Target, the sulfurtransferase complex subunit TusB from a Pseudomonadales bacterium: MSTLHIINKQLPAQGLSACLRVMRPGDAILLIEDGVYLCATEPIAALPDTVHCHVLQEDLQARGLALPVAADNCQMVNYTGFVTLVCSHSRSLGWC

Starting binder, a nanobody of 117 residues: DVQLVESGGGVVQPGGSLRLSCVASGYDFSLMRMGWYRQAPGKEREKVAHIGTDGSTYYADSAKGRFTISRDESKNTVYLQMNSLRPEDTAAYYCRADPPGAIAPYWGQGTLVTVSS

Structure prediction before any mutation:
């Protein structure tokens, strides 16, 4: 059983840390809406190698943001990738 | 599925140069972020260079000033020009592709670079 952790708003560093502490093997993070600011700024670079992080391309574009080319621990997905991501996990959990 | 085929590895003396190539197929090349990683025996795979769809580049400290990543849209190919090679550059070099339609990166099978006197 795997959980997709959806972050749809900017979280303080403590909020992201709380998400990381409850993640299990096979879980992933998906940044959407205002959550995309997390990967366009410094905090996301500290993610462990075992964490699969994704960011919705359309929400970056809507905000005039780009995923930094150095950010290899977070992958940009389009709507097709988003659907695949949702379908590949047993449940979703929102972080607001 | 994305397929990545690396080439250009070989044996070279310290101070020499090599150009690695990675031909990508199975996805729109213009939409993929591309990169080069390397893994020396007994070490973890490490980032060498990345290139975005807009041509922006990133280099690890070990590569800055010596290596150049580039992409050729007409050949669906990403390159790594490696100059002033040192014995510590000896590793298997892997191409990485990040298509936004997928949830995981794709990796090539690697090409071996050996720098020895």
């Amino acid at each position: 059983m795997s959980t997709l952790h959806i972050i749809n708003k900017q979280l303080p560093a403590q909020g992201l840390s709380a998400c990381l502490r409850v993640m299990r093997p096979g879980d992933a993070i998906l940044l959407i809406e205002d959550g995309v600011y997390l990967c366009a700024t410094e905090p996301i670079a500290a993610l462990p190698d075992t964490v699969h992080c994704h960011v919705l391309q359309e929400d970056l574009q809507a905000r005039g943001l780009a995923l930094p080319v150095a950010a290899d621990n977070c992958q940009m997905v389009n709507y097709t990738g988003f659907v695949t991501l949702v379908c590949s996990h047993s449940r979703s959990l929102g972080w607001c | 599925d994305v397929q990545l085929v690396e080439s250009g590895g070989g044996v070279v003396q310290p101070g020499g140069s090599l150009r690695l190539s990675c031909v990508a197929s199975g996805y729109d090349f213009s939409l993929m972020r591309m990169g080069w990683y390397r893994q020396a025996p007994g070490k973890e795979r490490e980032k060498v260079a990345h290139i975005g769809t807009d041509g922006s580049t990133y280099y690890a400290d070990s590569a800055k000033g010596r290596f150049t990543i580039s992409r050729d849209e007409s050949k669906n190919t990403v390159y790594l020009q490696m100059n002033s090679l040192r014995p510590e550059d000896t590793a298997a070099y892997y191409c990485r592709a990040d298509p936004p339609g997928a949830i995981a990166p794709y990796w090539g099978q690697g090409t071996l670079v050996t720098v020895s006197s």

The site includes a target loop running from L67 to D72, strand residues H54 and Q75 to V77, and a helix following N78. The binder's R33, Y37, K47, H50, Y58 and R96 meet the loop, while P100 and I103 in CDR3 reach the strands and helix. Numbering is sequential along each chain and follows no antibody scheme.

All structures here are computed models, and all binding outcomes are predictions rather than measurements. Each candidate is compared with the baseline, the best design so far, and only mutations that improve on it carry forward.

## Candidate 1: Y27M

The binder's Y27, in CDR1, only grazes target N78. Would Y27M be worth keeping?

Result: No, predicted binding declines. The candidate has no reliable placement on the target, and so faint an original contact does not explain why.

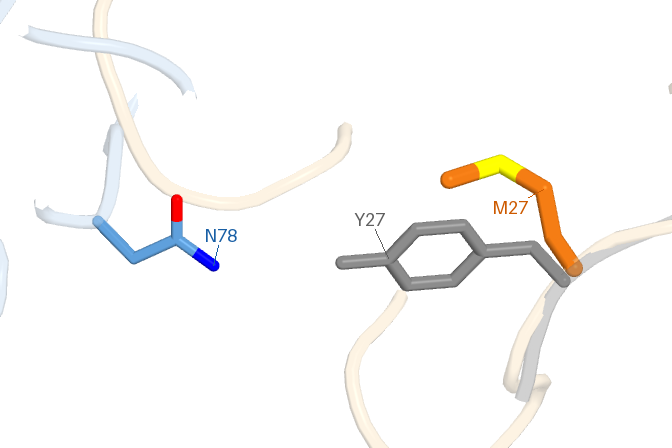
Y27M near target N78, overlaid on the baseline pose, with the old side chain gray, the new one orange and target residues blue. Throughout, dashed lines are the polar contacts of just the one model drawn; the discussion ignores those that don't recur across predictions.

## Candidate 2: R96N

In CDR3, R96 hydrogen-bonds to the backbone of target D72. Does R96N weaken the modelled interaction?

Result: Yes, greatly, and no convincing complex emerges. Asparagine is probably too short to reach that backbone, and it gives up a positive charge near an acidic residue.

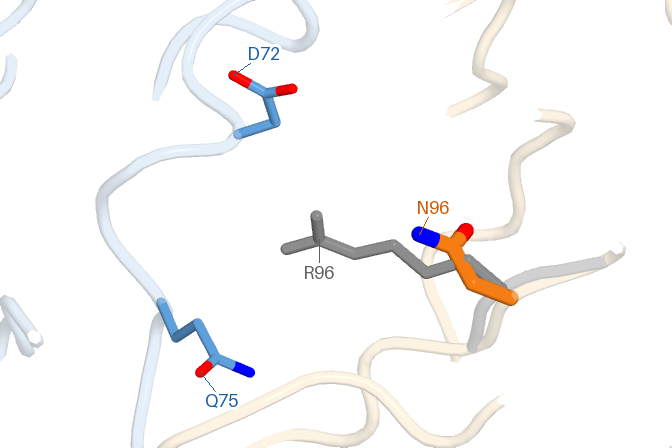
R96N overlaid on the baseline pose, with target D72 and Q75.

## Candidate 3: P100L

P100, in CDR3, rests against target V77 and N78, and its backbone hydrogen-bonds to that of N78. Does P100L reduce predicted binding?

Result: Yes, it does, and the binder's position becomes uncertain. Proline's ring restricts the backbone and may hold CDR3 in a shape that leucine cannot maintain.

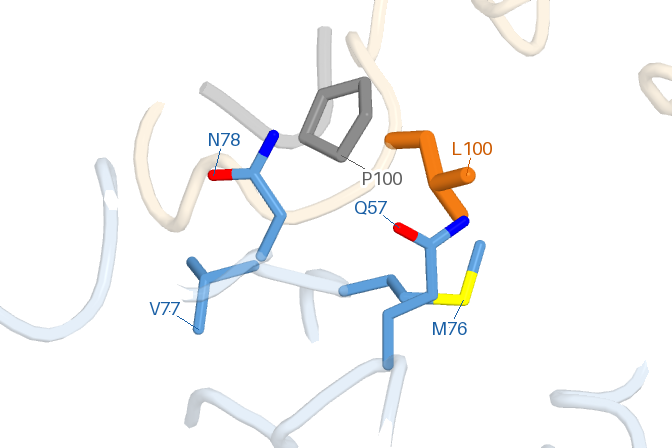
P100L overlaid on the baseline pose, with target Q57, M76, V77 and N78.

## Candidate 4: P100Y

P100Y puts an aromatic ring where that same proline meets target V77 and N78. Would it be worth adopting?

Result: No, computed binding falls, with no dependable arrangement of the partners. The added surface apparently cannot make up for proline's compact, rigid shape.

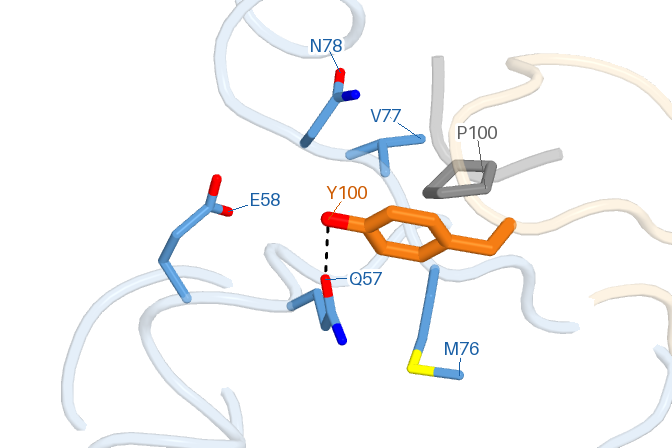
P100Y with target Q57, E58, M76, V77 and N78.

## Candidate 5: Y58R

Y58, in CDR2, lies against target V69 and A70. Does Y58R weaken the interaction?

Result: Yes, it is predicted to, and the docking is left in doubt. A tyrosine ring plausibly suits these small nonpolar residues better than a flexible, charged arginine does.

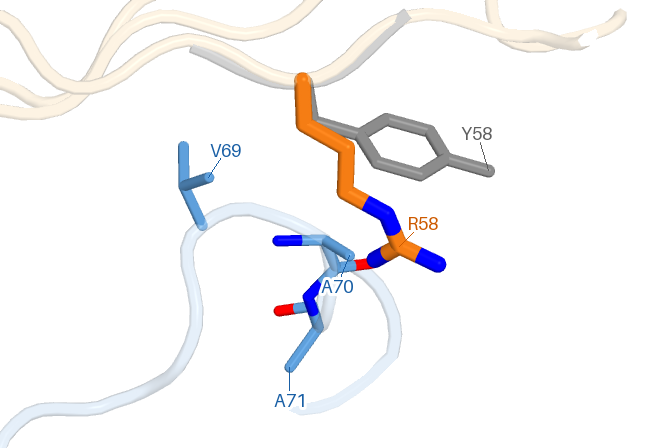
Y58R overlaid on the baseline pose, with target V69, A70 and A71.

## Candidate 6: A102T

A102, in CDR3, makes only slight contact with target V77. Does A102T reduce binding?

Result: Yes, predicted binding drops, and the model settles on no clear complex. Threonine branches close to the backbone and may disturb the loop, though the contacts do not establish this.

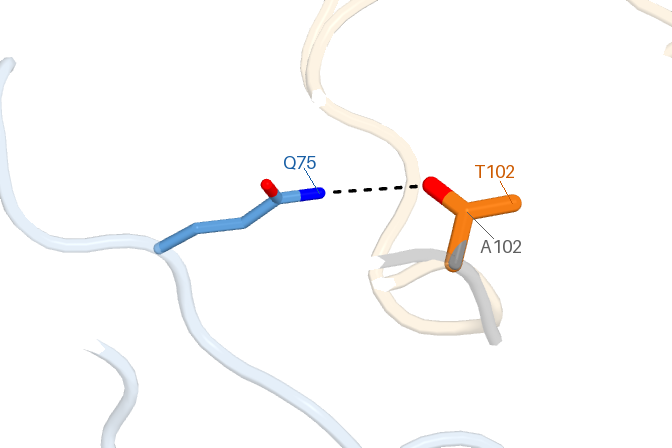
A102T with target Q75.

## Candidate 7: P105L

P105, late in CDR3, just brushes target Q75. If P105L were adopted, would it be worth keeping?

Result: No, predicted binding declines sharply, and the binder cannot be placed with confidence. With so little direct contact, this proline may matter mainly for loop shape.

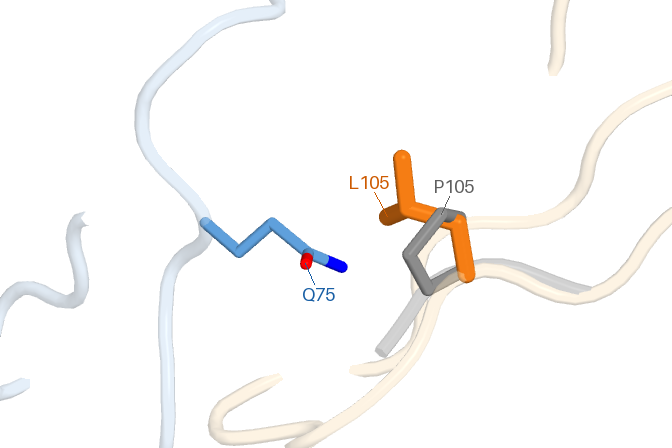
P105L overlaid on the baseline pose, with target Q75.

## Candidate 8: S56L

S56, in CDR2, scarcely reaches target V69. Does S56L, which brings a larger nonpolar side chain, weaken the modelled interaction?

Result: Yes, it weakens it, leaving no trustworthy pose. Leucine beside valine is chemically reasonable, and the contacts offer no explanation for the loss.

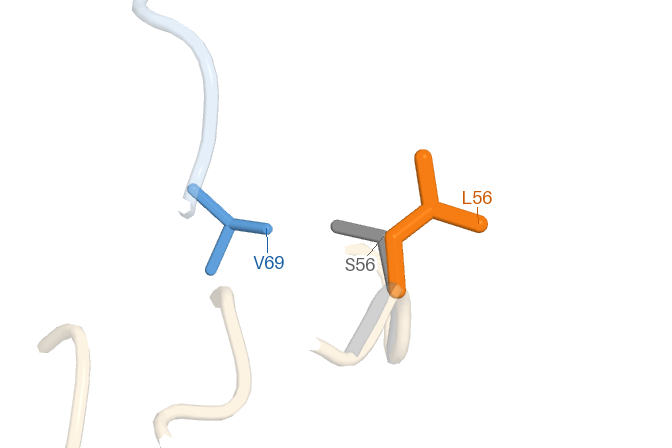
S56L overlaid on the baseline pose, with target V69.

## Candidate 9: G101N

G101, in CDR3, skims target N78, T80 and G81. Does G101N reduce binding?

Result: Yes, the prediction is for weaker binding, with the complex poorly defined. Asparagine may cost some of glycine's backbone freedom without offering a useful contact in return.

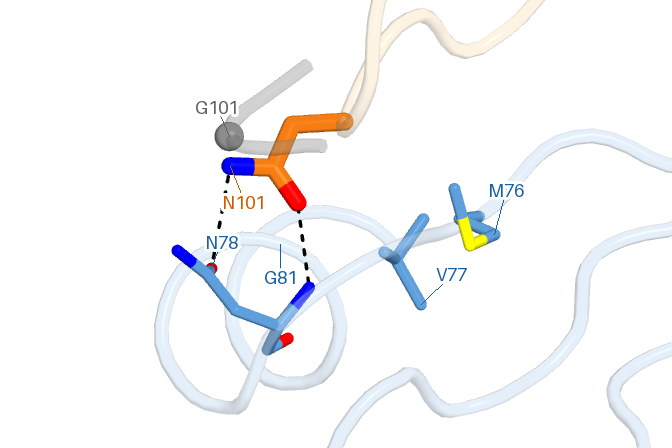
G101N with target M76, V77, N78 and G81.

## Candidate 10: A104I

A104, in CDR3, lightly touches target Q75. Would the bulkier A104I be worth keeping?

Result: No, computed binding falls steeply, and no credible placement results. Isoleucine's branching next to the backbone may be hard for this loop to accommodate.

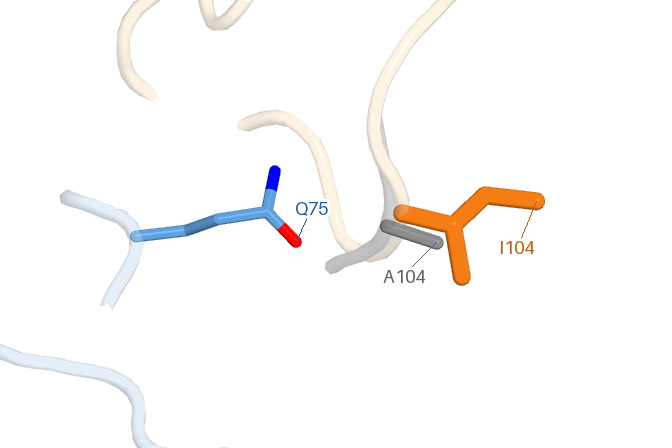
A104I with target Q75.

## Candidate 11: P99T

P99, in CDR3, has only marginal contact with target M76. Does P99T weaken the interaction?

Result: No, the predicted interaction tightens, and P99T joins the baseline. T99 still only grazes M76. Elsewhere, binder R33 gains a hydrogen bond to the backbone of target L67 and binder D98 settles against target Q75, while binder Y37 stops packing against target D72. Removing this proline may let CDR3 relax and the binder seat itself differently.

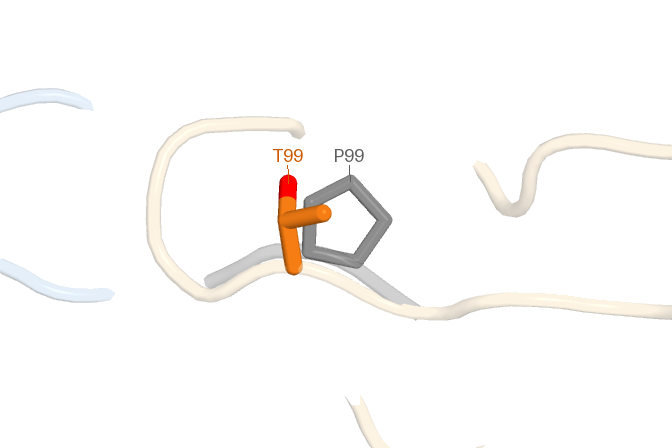
P99T, with no target residue close enough to be drawn.

## Candidate 12: P100N

In the new baseline, binder P100 sits against target N78 and shares a backbone hydrogen bond with it. Does P100N reduce predicted binding?

Result: Yes, it reduces it. N100 keeps the backbone bond and adds a hydrogen bond to target Q57, but the packing against N78 goes, as does the bond from binder R33 to target L67. A new polar contact seems a poor trade for proline's fit and rigidity.

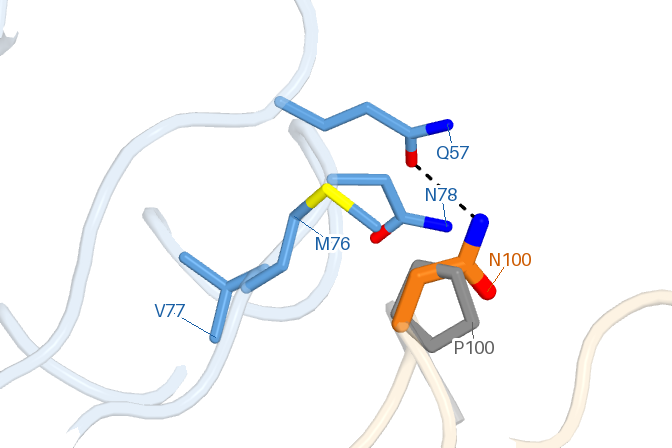
P100N with target Q57, M76, V77 and N78.

## Candidate 13: A104L

The binder's A104 still only brushes target Q75. Would A104L be worth adopting?

Result: Not especially; predicted binding barely changes, so alanine stays. L104 makes only glancing contact with target H52 and Q75. Leucine branches farther from the backbone than isoleucine, which may explain why it is tolerated, but the baseline has also changed since A104I.

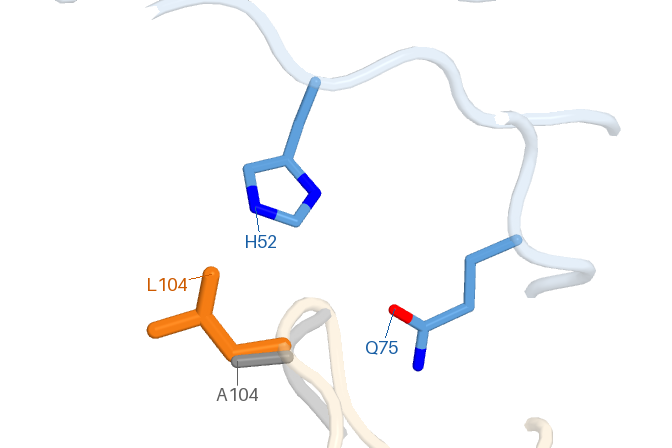
A104L with target H52 and Q75.

## Candidate 14: G101D

The binder's G101 remains just within reach of target N78, T80 and G81. Does G101D weaken the interaction?

Result: No, the modelled interaction strengthens, and the baseline becomes P99T/G101D. D101 packs against target T80, near the start of a helix, where a negative charge is often favorable. That could distinguish aspartate from the similarly sized asparagine, although G101N was tried without P99T.

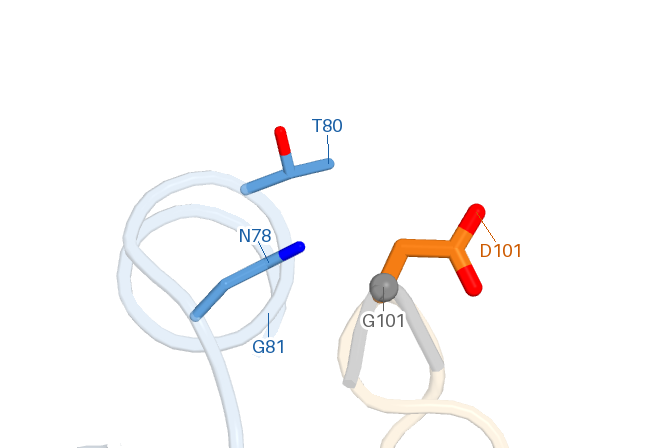
G101D with target N78, T80 and G81.

## Candidate 15: P100F

The binder's P100 now contacts both target V77 and N78, retaining its backbone bond to N78. Does P100F reduce binding?

Result: Yes, predicted binding drops severely, and the complex loses any well-defined arrangement. As with leucine and tyrosine, a larger side chain seems unable to replace the constraint that proline supplies.

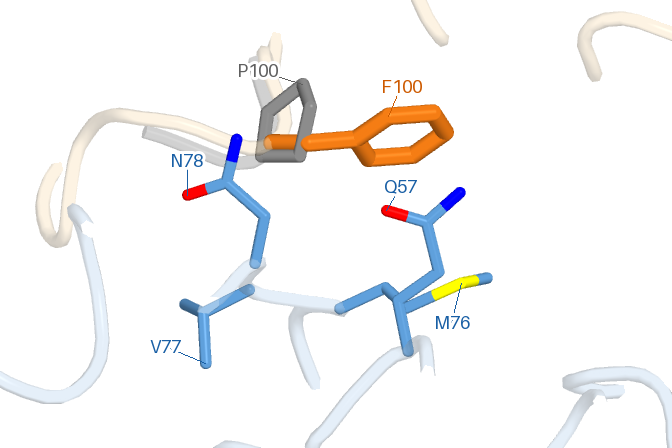
P100F with target Q57, M76, V77 and N78.

## Candidate 16: H50R

In the current baseline, H50 of CDR2 lies against target D72. Would H50R be worth keeping?

Result: Yes, predicted binding improves, and the baseline becomes H50R/P99T/G101D. R50 still packs against D72 and also hydrogen-bonds to the backbone of target V69, although binder Y58 loses its packing with V69. Arginine's reach and positive charge probably suit a loop offering both backbone oxygens and an aspartate.

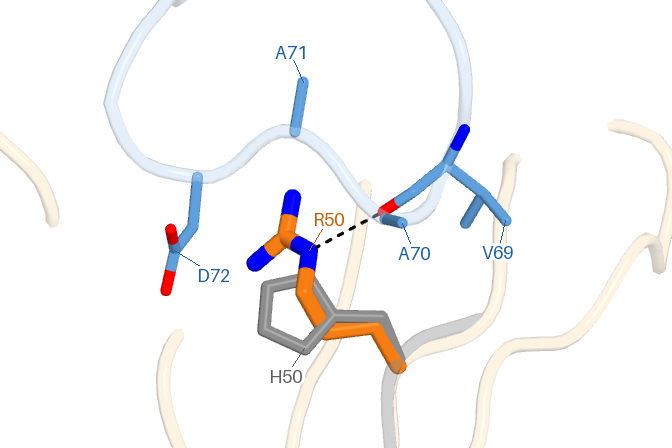
H50R with target V69, A70, A71 and D72.

## Candidate 17: R96I

The binder's R96 now both presses against target D72 and hydrogen-bonds to its backbone. Does R96I weaken the computed interaction?

Result: Yes, it does. I96 has no consistent contact with the target. Binder R33 and R50 lose their bonds to the backbones of target L67 and V69, and binder Y37 loses its packing against D72. Binder Y58 regains target V69 and the backbone of binder A102 bonds to target Q75, without making up the loss. Together with R96N, this suggests that the long, charged arginine helps anchor the whole target loop.

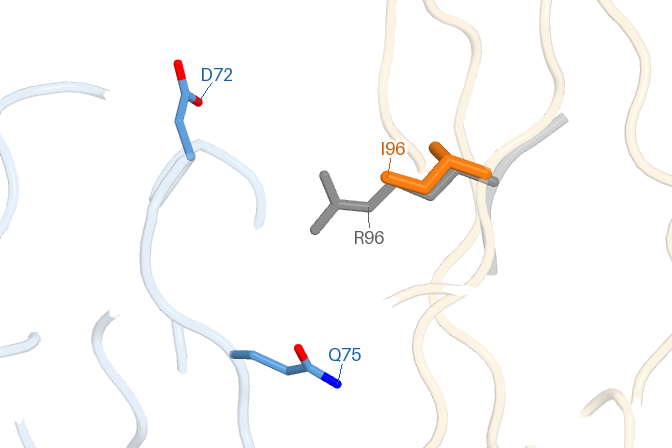
R96I with target D72 and Q75.

## Candidate 18: T99W

T99, in CDR3, hardly meets target M76. Does T99W reduce binding?

Result: Yes, the predicted loss is large, and the binder finds no assured position. If this position mainly governs loop shape, tryptophan's bulk may distort what threonine allows.

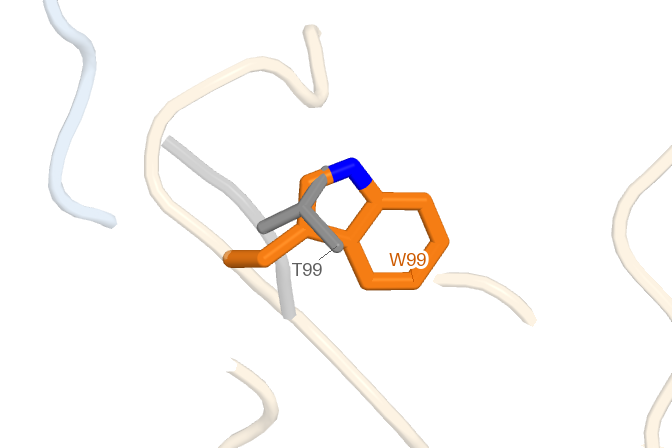
T99W, with no target residue near enough to be drawn.

## Candidate 19: R50S

R50, in CDR2, bonds to the backbone of target V69 and rests against target D72. Would R50S be worth adopting?

Result: No, binding is expected to decline. S50 keeps the V69 bond, and binder K47 and Y58 gain contacts with V69. However, positions 37, 50 and 96 of the binder all stop packing against D72, and R96 loses its hydrogen bond there. Arginine's advantage therefore seems to lie in supporting the cluster around D72, more than in the V69 bond.

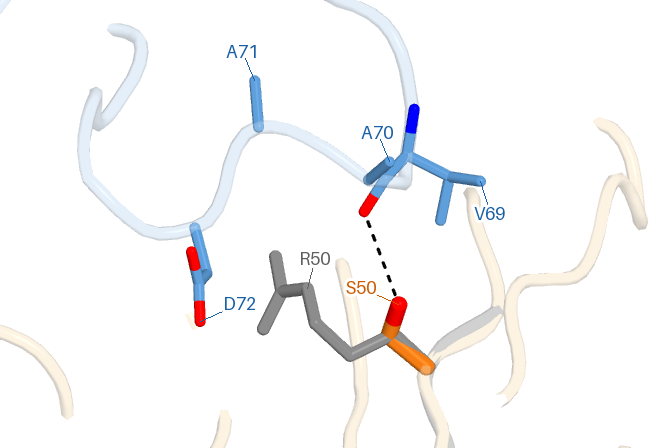
R50S with target V69, A70, A71 and D72.

## The design and its target

The best design carries H50R/P99T/G101D: DVQLVESGGGVVQPGGSLRLSCVASGYDFSLMRMGWYRQAPGKEREKVARIGTDGSTYYADSAKGRFTISRDESKNTVYLQMNSLRPEDTAAYYCRADTPDAIAPYWGQGTLVTVSS

It is predicted to bind far better than the starting nanobody, though confidence in its modelled interface is only moderate.

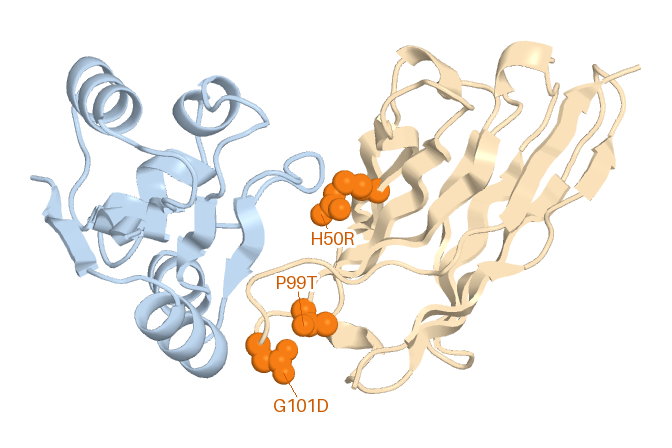
The whole final complex, with the target pale blue, the binder pale orange and the H50R/P99T/G101D side chains as orange spheres.

What does this target want from a binder? Along its L67 to D72 loop, the predictions favor long, positively charged side chains that can bond to the backbone. The binder's R33 bonds to target L67 and P68, K47 to A70, R50 to V69 and R96 to D72. Target D72 is the focus, surrounded by binder Y37, K47, R50 and R96, with a hydrogen bond from Y37 and a salt bridge from K47. Nearby, the binder's aromatic Y58 covers target A70.

Along the strands and helix, the predictions favor a carefully shaped CDR3: a modest threonine at 99, proline at 100 against target V77 and N78, and aspartate at 101 against target T80. Binder D98 meets target Q75, and the nonpolar I103 lies on target G81, T84 and L85 while its backbone bonds to target H54. The roles of binder R33, Y37, K47, D98 and I103 rest on modelled contacts alone, since none is mutated here.

The predictions argue against shortening the binder's arginines at 50 and 96 or replacing its prolines at 100 and 105. They also discourage adding nonpolar or branched bulk merely because a residue makes little contact: at binder positions 56, 99, 102 and 104, that is at best neutral and usually lowers predicted binding.